Designing a nanobody against a DUF4160 protein

The target is a DUF4160 domain-containing protein from Pseudomonadota, and the sequence used may be just one domain of it.

Target sequence: MLPFRLTVLRVVGLRFHFYSDEGTEPAHIHVDAGDAECKFWLSPVALARNRGMSAVDIRKIERLVYEYQVFLLEKYDDFQRQ

The binder is a 117-residue nanobody, numbered sequentially along its chain, as is the target.

Starting design: DVQLVESGGGVVQPGGSLRLSCVASGYTVSKRSNGWYRQAPGKEREKVAHILRNGRTLYADSAKGRFTISRDESKNTVYLQMNSLRPEDTAAYYCRALDPEEIVVYWGQGTLVTVSS

A model of the two together, with the target as the first chain:
């Protein structure tokens, strides 16, 4: 099966999602806006990778990831169980 | 209707212990994420501990090693065991429930914890 994205939250033009084929990494979330994307660890919240987000956007996304941390972890755990 | 009622707050000396209870009604505690937040005077409300539906726990750095979150389905109650209490732990403590399917958050009314000599 080809990899696909599972969107779990859309907020202020940002899409929070998981990829279907990610392996055994610690709990994390992908965020994109247009052509830019980044990845955050969820426990604890920390930037893992940034591809094209500005510093201002990263700060905004980090605040949102922290605000939604429990929800995102619940969805991550659901997704990992299948 | 979801309701959360906290209890177990009080005045305790530094180094002491308290157990906070949050009795839930309108849902089963294992079917939602449950947690504890606190707010000290003049400070923002902060996350203390959470227990997710599958049992995963999260703790603030300030709580790690001293506080333990747990739940008891038979009493439909979420607990926060607080050990080695410090004056910095003085705050109003709030129980929180998250329904991740509806993205709805519920709060209790709070219970006051005072740690002083």
């Amino acid at each position: 099966m080809l990899p696909f994205r599972l969107t779990v939250l859309r907020v202020v033009g940002l899409r929070f999602h998981f990829y279907s084929d990610e392996g055994t990494e610690p709990a994390h979330i992908h965020v994109d806006a247009g052509d830019a994307e980044c990845k955050f660890w969820l426990s604890p919240v920390a930037l893992a990778r940034n591809r094209g987000m500005s510093a201002v956007d990263i700060r905004k996304i980090e605040r949102l990831v922290y605000e939604y941390q429990v929800f995102l972890l619940e969805k991550y755990d659901d997704f990992q169980r299948q | 209707d979801v309701q959360l009622v906290e209890s177990g707050g009080g005045v305790v000396q530094p180094g002491g212990s308290l157990r906070l209870s949050c009795v839930a009604s309108g849902y089963t505690v294992s079917k939602r994420s449950n947690g504890w937040y606190r707010q000290a005077p003049g400070k923002e409300r902060e996350k203390v501990a959470h227990i997710l539906r599958n049992g995963r726990t999260l703790y603030a750095d300030s709580a790690k090693g001293r506080f333990t979150i747990s739940r008891d389905e038979s009493k439909n109650t979420v607990y926060l065991q607080m050990n080695s209490l410090r004056p910095e732990d003085t705050a109003a403590y709030y129980c929180r429930a998250l329904d991740p399917e509806e993205i709805v958050v519920y709060w209790g009314q709070g219970t006051l914890v005072t740690v002083s000599s």

The site is mostly helical, running from target Tyr66 to Arg81, with Leu9 on a strand and Ser43 in a loop nearby. It offers hydrophobic Val70, Phe71 and Leu73 beside charged Glu74, Lys75, Asp77 and Asp78.

Nothing here is measured in a lab: the structures are computer predictions, and each effect is judged from them. All substitutions are in the binder. Each design is compared with the baseline, the best design so far, beginning with the starting sequence.

1. Problem: Is Pro100Asp + Glu101Asp likely to make the binder stickier toward the target? Solution: No, likely less sticky. In CDR3, Pro100 rests against target Phe71 and Glu74, while Glu101 forms a salt bridge with target Lys75. Asp100 only grazes Lys75, Asp101 holds no lasting contact, and binder Leu98 leaves target Val70. Aspartate is probably a poor substitute for a nonpolar ring at 100 and too short at 101.

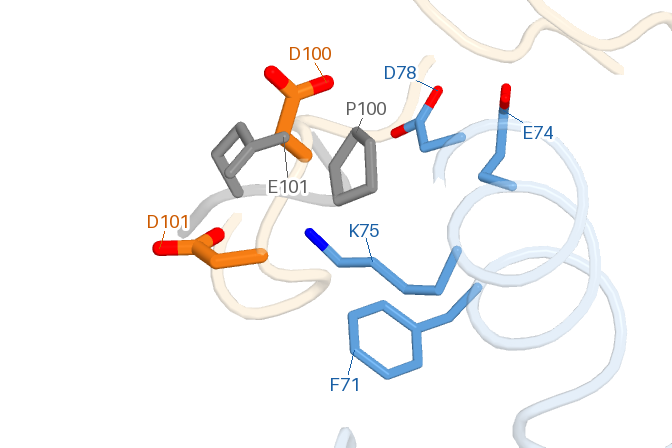
Pro100Asp + Glu101Asp near target Phe71, Glu74, Lys75 and Asp78, with old side chains gray, new ones orange and target residues blue. In every panel, a dashed line is a polar contact in that particular model; the description keeps to bonds found in a majority of the models.

2. Problem: What is the net effect on binding when the baseline is altered to give Ser33Arg + Pro100Val? Solution: A large predicted net loss, with no reliable placement on the target. Ser33 in CDR1 and Pro100 both lie against target Glu74. Arginine complements that charge but may be too bulky for serine's space, although the two substitutions cannot be separated here.

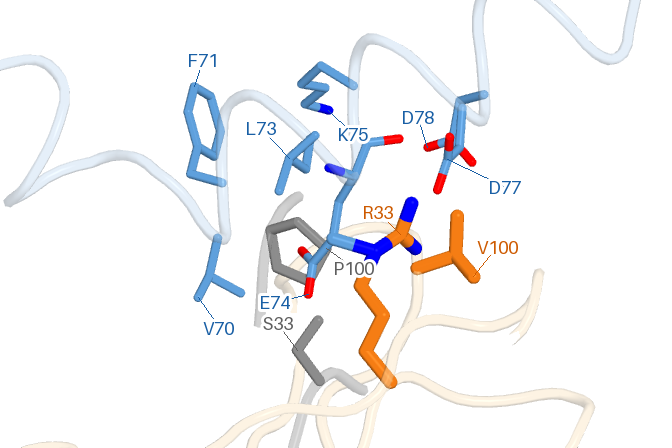
Ser33Arg + Pro100Val around target Val70, Phe71, Glu74 and Lys75.

3. Problem: If Leu52Asn + Arg53Ile were made, would binding suffer? Solution: Yes, predicted binding would suffer badly, and no dependable complex emerges. In CDR2, Leu52 covers target Leu73 and Glu74, and Arg53 forms salt bridges with target Glu74 and Asp78. The design plausibly mismatches both surfaces, putting a polar group at the hydrophobic contact and a hydrocarbon beside the acids.

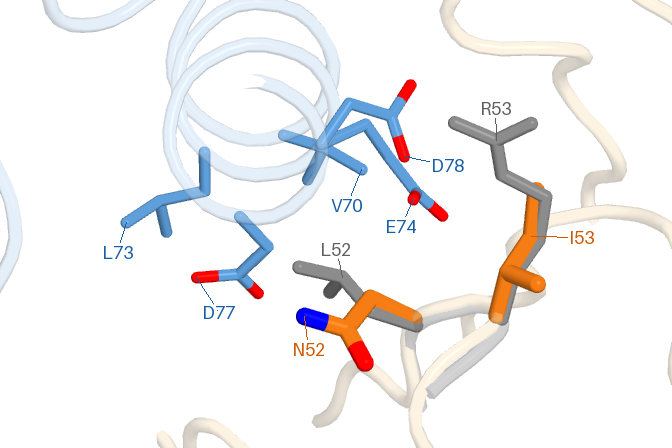
Leu52Asn + Arg53Ile laid onto the baseline's pose, near target Leu73, Glu74 and Asp78.

4. Problem: His50Pro + Asn54Ser: keep or toss, binding-wise? Solution: Keep; predicted binding improves, and this becomes the baseline. In CDR2, Pro50 sits on target Val70 as histidine did, and its nonpolar ring may suit valine better. Ser54 gives up asparagine's hydrogen bond to target Asp77, only brushing Asp77 and Arg81. Binder framework residue Lys47 gains packing against target Gln69. Neither substitution can take the credit alone.

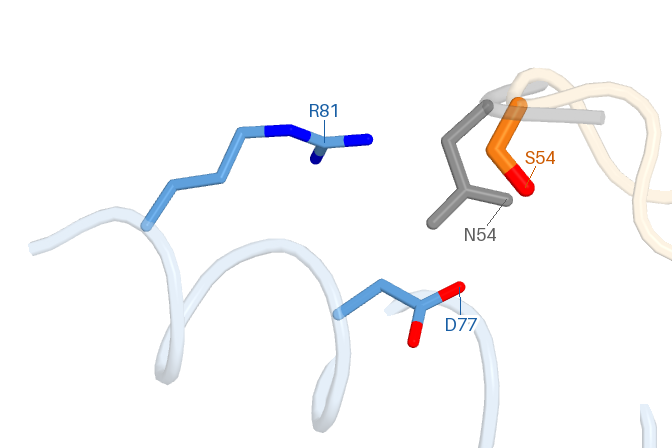
Asn54Ser beside target Asp77 and Arg81.

5. Problem: Explain whether Leu52Ala + Leu98Ile gains or loses affinity compared with the baseline. Solution: It loses much of its predicted affinity, and its position on the target becomes uncertain. Alanine removes most of the side chain covering target Leu73 and Glu74. Isoleucine keeps the hydrophobicity of CDR3's Leu98 but branches nearer the backbone, which may spoil the fit on target Val70 and Phe71.

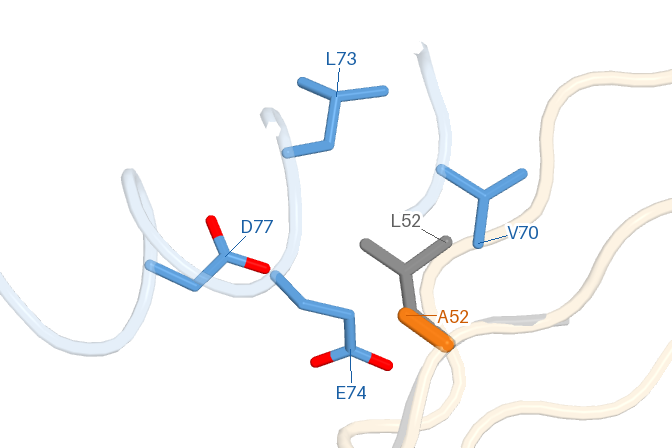
Leu52Ala laid onto the baseline's pose, near target Val70, Leu73 and Glu74.

6. Problem: Identify the impact of Ser33Gly + Arg53Lys + Arg56Lys + Leu58Gln on binding strength. Solution: Predicted strength decreases sharply, with no trustworthy pose. Glycine cannot supply the hydrogen bond that Ser33 now makes to target Glu74, and glutamine puts a polar group where Leu58 meets target Leu73. The lysines retain the charge facing target Glu74, Asp77 and Asp78 but lack arginine's broad hydrogen-bonding head. Any of these could matter.

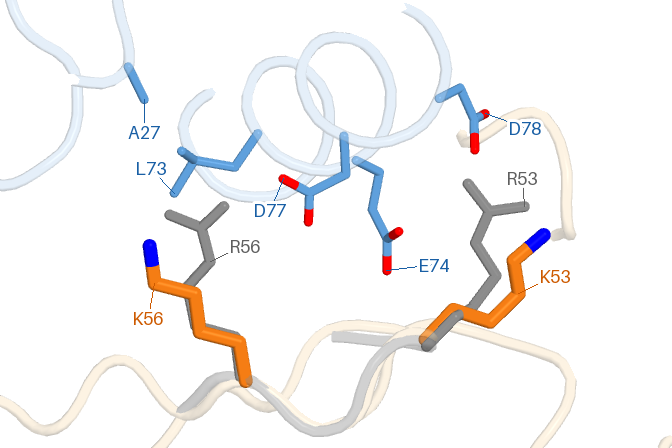
Arg53Lys + Arg56Lys laid onto the baseline's pose, near target Glu74, Asp77 and Asp78.

7. Problem: Is Ser33Pro + Arg53His + Arg96Tyr + Leu98Gly likely to make the binder stickier? Solution: No, likely less sticky. Pro33 reaches target Val70 but loses the hydrogen bond to Glu74. His53 hydrogen-bonds to target Glu74 and Arg81 without replacing the salt bridges. Tyr96, like arginine, only skims Val70, while Gly98 abandons Val70 and Phe71. New contacts, including binder Ile103 on target Tyr68, apparently fail to compensate.

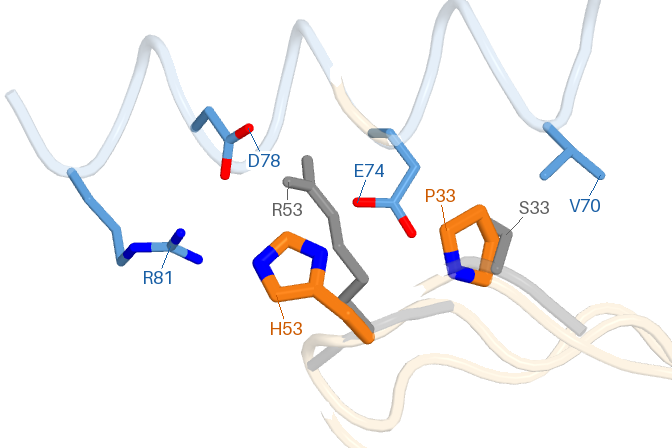
Arg53His + Ser33Pro near target Val70, Glu74, Asp78 and Arg81.

8. Problem: What is the net effect on binding of Ser33Lys + Leu52Val + Arg53Asn + Ile103His? Solution: A large predicted net loss, leaving no credible docking arrangement. Around target Glu74, the design enlarges binder residue 33, shortens 52 and neutralizes 53. It also changes the CDR3 contact with target Phe71. Moving the positive charge from 53 to 33 does not seem to preserve the fit, but the blame cannot be assigned.

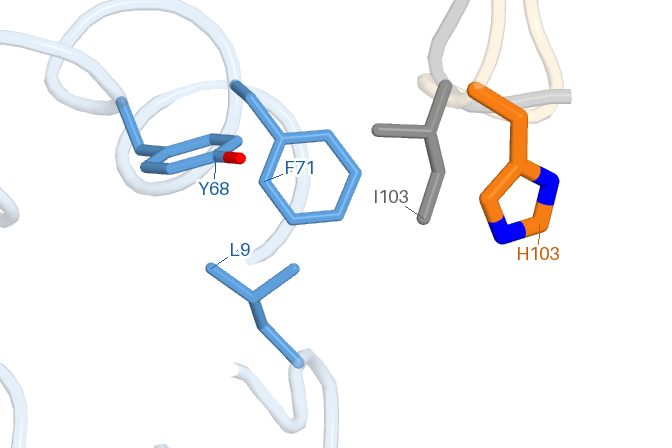
Ile103His laid onto the baseline's pose, near target Leu9, Tyr68 and Phe71.

9. Problem: If Arg32Tyr + Ile103Asn were made, would binding suffer? Solution: No, predicted binding would actually improve, so both carry into the baseline. Position 32 in CDR1 has no persistent target contact either way, and Asn103 lies against target Phe71 as isoleucine did. Binder Arg56 trades its salt bridge with target Asp77 for a hydrogen bond to Ser43. Binder Pro100 leaves Phe71, and Glu101 loses its bridge to target Lys75. These contacts do not explain the gain.

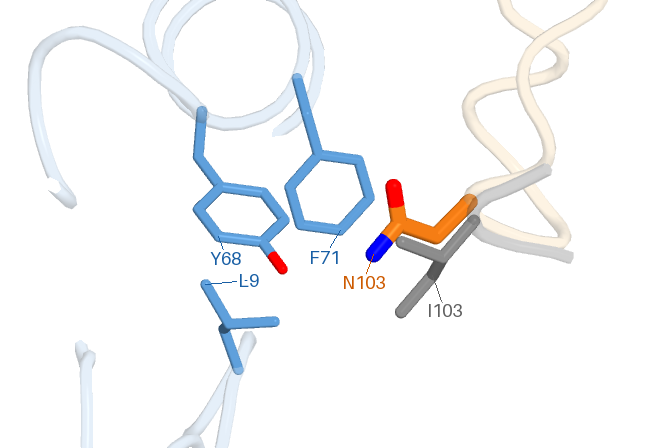
Ile103Asn beside target Leu9, Tyr68 and Phe71.

10. Problem: Ser33Val + Arg53Tyr + Arg56Ile + Asn103Gly: keep or toss, binding-wise? Solution: Toss; predicted binding worsens greatly, and the binder finds no convincing pose. The design removes the hydroxyl that bonds to target Glu74, the charge that pairs with Glu74 and Asp78, the donor to target Ser43 and the side chain on target Phe71. So much lost complementarity probably accounts for the result.

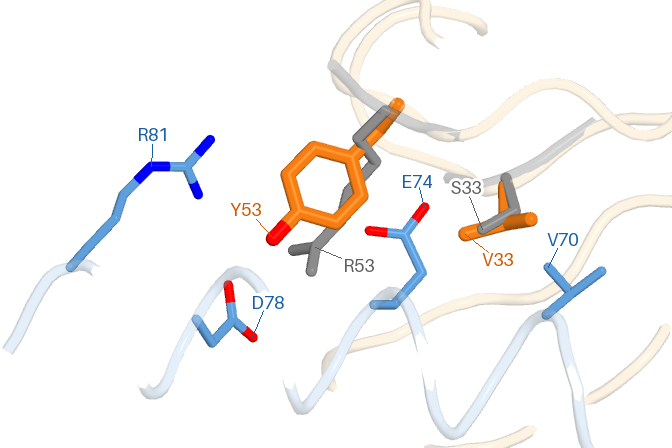
Arg53Tyr + Ser33Val laid onto the baseline's pose, near target Val70, Glu74 and Asp78.

11. Problem: Explain whether Ser33Lys + Leu58Glu + Arg96Asn + Leu98Ile gains or loses affinity. Solution: It loses predicted affinity heavily, with no dependable complex to inspect. Glu58 brings a charge to hydrophobic target Leu73, and Lys33 may crowd target Glu74. Positions 96 and 98 both change beside target Val70. Ser33Lys and Leu98Ile each appear in an earlier losing design, though never alone.

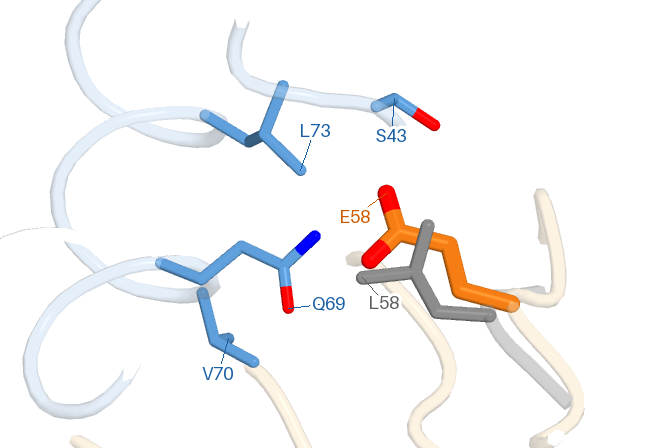
Leu58Glu laid onto the baseline's pose, near target Ser43, Gln69, Val70 and Leu73.

12. Problem: Identify the impact of Ser33Leu + Arg53Phe + Ser54Thr + Glu101Arg on binding strength. Solution: Predicted strength decreases greatly. Leu33 packs against target Val70 and Glu74 but loses serine's hydrogen bond. Phe53 keeps the backbone hydrogen bond to Glu74 but cannot form salt bridges. Thr54 meets target Asp77, and binder Arg56 regains its bridge there. Arg101 ends the repulsion with target Asp78 yet finds no partner, and binder Leu98 leaves Val70. Added packing seems a poor trade for polar pairing at Glu74.

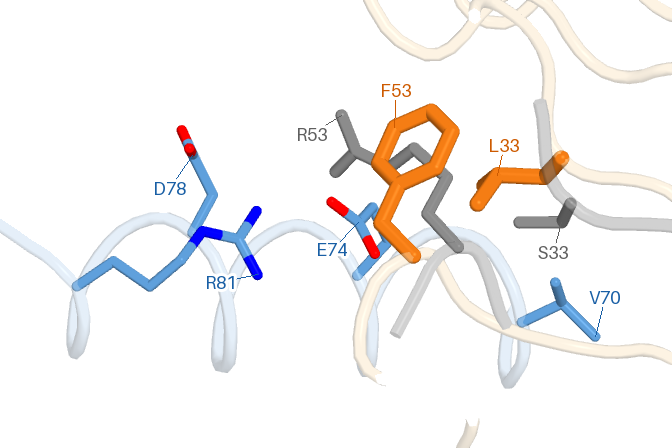
Arg53Phe + Ser33Leu near target Val70, Glu74, Asp78 and Arg81.

13. Problem: Is Lys31Ser + Leu58Tyr + Asp99Glu + Pro100Val likely to make the binder stickier? Solution: Yes, likely stickier, and this is the new baseline. The larger Tyr58 keeps target Leu73 and reaches Ser43. Val100 packs against target Glu74 and Lys75, replacing proline's backbone hydrogen bond to Lys75. Positions 31 and 99 make no lasting target contact before or after. Broader packing may explain the gain, even though binder Ser33 and Arg56 lose their hydrogen bonds and Leu52 leaves Leu73. Valine's acceptance here makes Ser33Arg the likelier culprit in design 2.

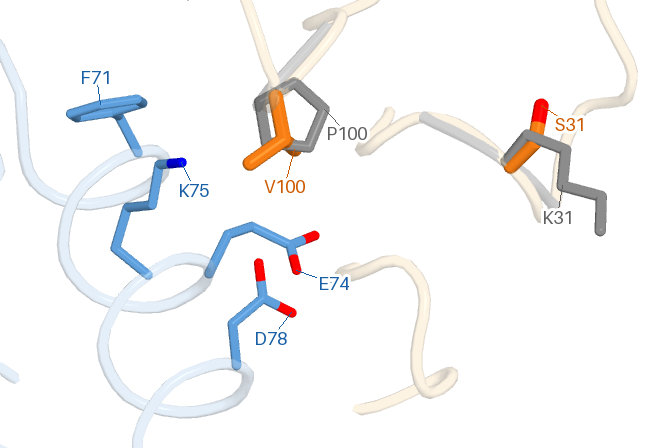
Pro100Val + Lys31Ser, with target Phe71, Glu74, Lys75 and Asp78.

14. Problem: What is the net effect on binding of Arg53Thr + Ser54Gly? Solution: A large predicted net loss. Thr53 still packs and hydrogen-bonds with target Glu74, but the salt bridges to Glu74 and Asp78 vanish. Gly54 loses only faint contacts with target Asp77 and Arg81. A new bridge between binder Glu44 and target Arg63 does not rescue the design. The missing arginine is the likeliest cause, though glycine may also loosen CDR2.

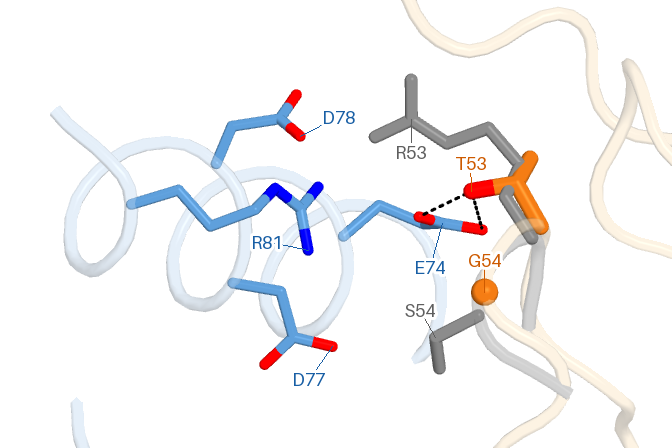
Arg53Thr + Ser54Gly near target Glu74, Asp77, Asp78 and Arg81.

15. Problem: If Ser54Pro + Leu98Asp were made, would binding suffer? Solution: Yes, predicted binding would suffer severely. Pro54 stays at the fringe, brushing target Glu74 and Asp77. Asp98 hardly reaches target Val70 and loses Phe71, while binder Val100 shifts from target Lys75 to Phe71. Binder Ser33 regains its hydrogen bond, but a carboxylate facing the hydrophobic patch probably costs more. Proline may also strain the loop.

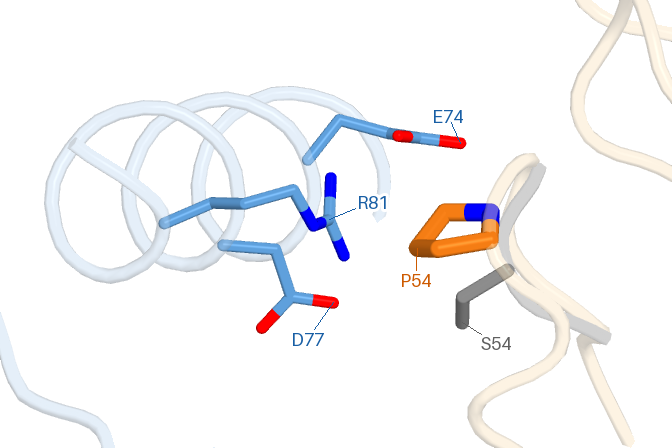
Ser54Pro beside target Glu74, Asp77 and Arg81.

16. Problem: Leu52His + Val100Ile: keep or toss, binding-wise? Solution: Toss; predicted binding is far worse, and no reliable pose remains. Both original side chains lie against target Glu74, with Val100 also on Lys75. Isoleucine adds just one carbon, whereas histidine changes both shape and polarity. That points tentatively to position 52.

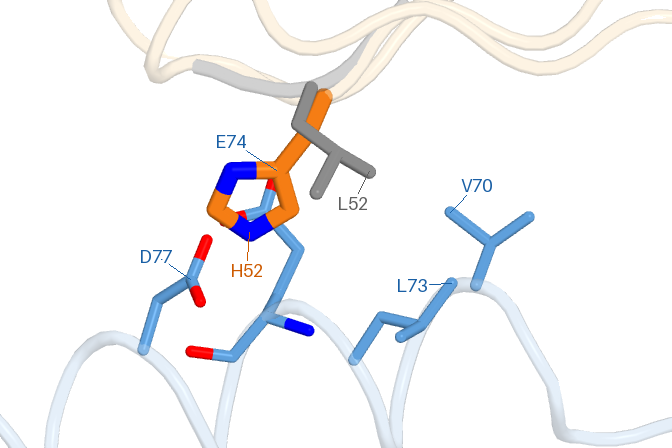
Leu52His laid onto the baseline's pose, near target Val70, Leu73, Glu74 and Asp77.

17. Problem: Explain whether Leu52Phe + Arg96Gly + Val100Gln + Glu101Asp gains or loses affinity. Solution: It loses a great deal of predicted affinity and cannot be placed with confidence. Phenylalanine may be too bulky against target Glu74, and glutamine makes the contact at 100 polar. Aspartate shortens Glu101, which bridges to target Lys75 again in this baseline. Gly96 removes only a marginal contact with target Val70. No single cause can be isolated.

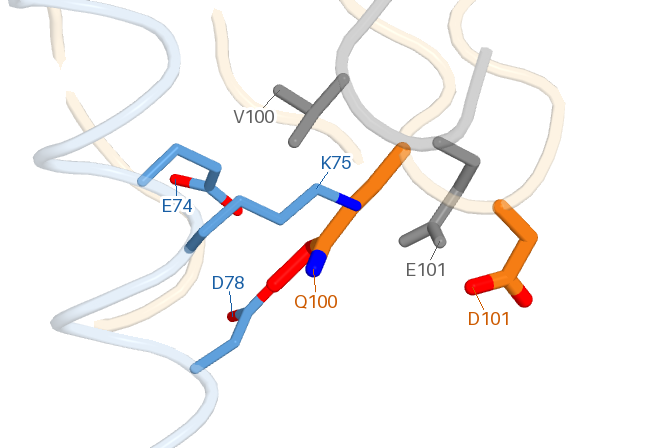
Val100Gln + Glu101Asp near target Glu74, Lys75 and Asp78.

18. Problem: Identify the impact of Ser33Leu + Arg53Ala + Ser54Arg + Asn103Leu on binding strength. Solution: Predicted strength decreases steeply. Ala53 retains only the backbone hydrogen bond to target Glu74. Arg54 takes over the bridge to target Asp78 but sits against like-charged Arg81. Leu33 adds target Val70 and Leu103 adds target Tyr68, yet binder Leu98 leaves Val70 and Val100 moves from Glu74 and Lys75 to Phe71. An arginine one position along apparently cannot stand in for Arg53.

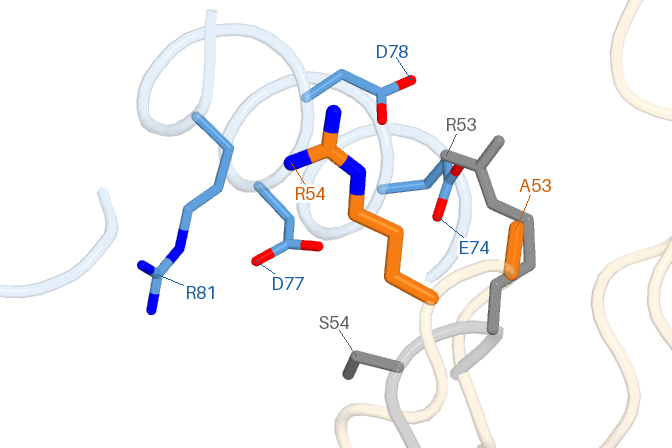
Ser54Arg + Arg53Ala near target Glu74, Asp77, Asp78 and Arg81.

19. Problem: Is Ser33Asn + Arg96Trp + Glu101Asp + Asn103Leu likely to make the binder stickier? Solution: No, likely far less sticky, with no credible pose. Asparagine and tryptophan add bulk beside target Glu74 and Val70, and aspartate may fall short of target Lys75. Leucine should suit target Phe71 chemically, so crowding or lost reach elsewhere is a plausible, unproven cause.

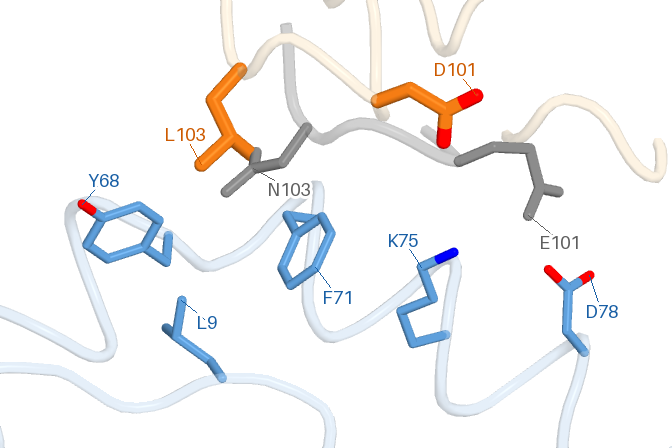
Asn103Leu + Glu101Asp near target Tyr68, Phe71, Lys75 and Asp78.

The best overall is design 13, which also carries the substitutions from designs 4 and 9. Its interface is modelled with confidence, and its predicted binding is far better than that of the start.

Final design: DVQLVESGGGVVQPGGSLRLSCVASGYTVSSYSNGWYRQAPGKEREKVAPILRSGRTYYADSAKGRFTISRDESKNTVYLQMNSLRPEDTAAYYCRALEVEENVVYWGQGTLVTVSS

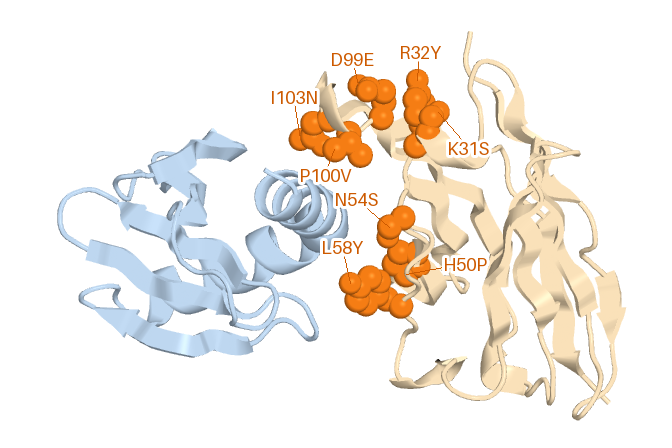
The final complex, with the target pale blue, the binder pale orange and side chains that differ from the start as orange spheres.

The predictions favor a binder built around target Glu74 and the neighboring hydrophobic patch. Binder Arg53 supplies a long, positive side chain for Glu74 and Asp78, flanked by small Ser33 and aliphatic Leu52. Leu98 covers target Val70 and Phe71. Every design replacing any of these four fares worse, although always with other substitutions present.

Around that core, the predictions favor Pro50 on target Val70, aromatic Tyr58 across Ser43 and Leu73, compact Val100 against Glu74 and Lys75, and Glu101 within reach of Lys75. Polar Asn103 is accepted on Phe71, and framework Lys47 hydrogen-bonds to the backbone of target Tyr66. Bonds to target Asp77 appear dispensable. The changes to avoid, by these predictions, are bulk at 33, reshaping 52, losing or relocating the arginine at 53, shortening 101, and placing acidic side chains against the target's hydrophobic patch.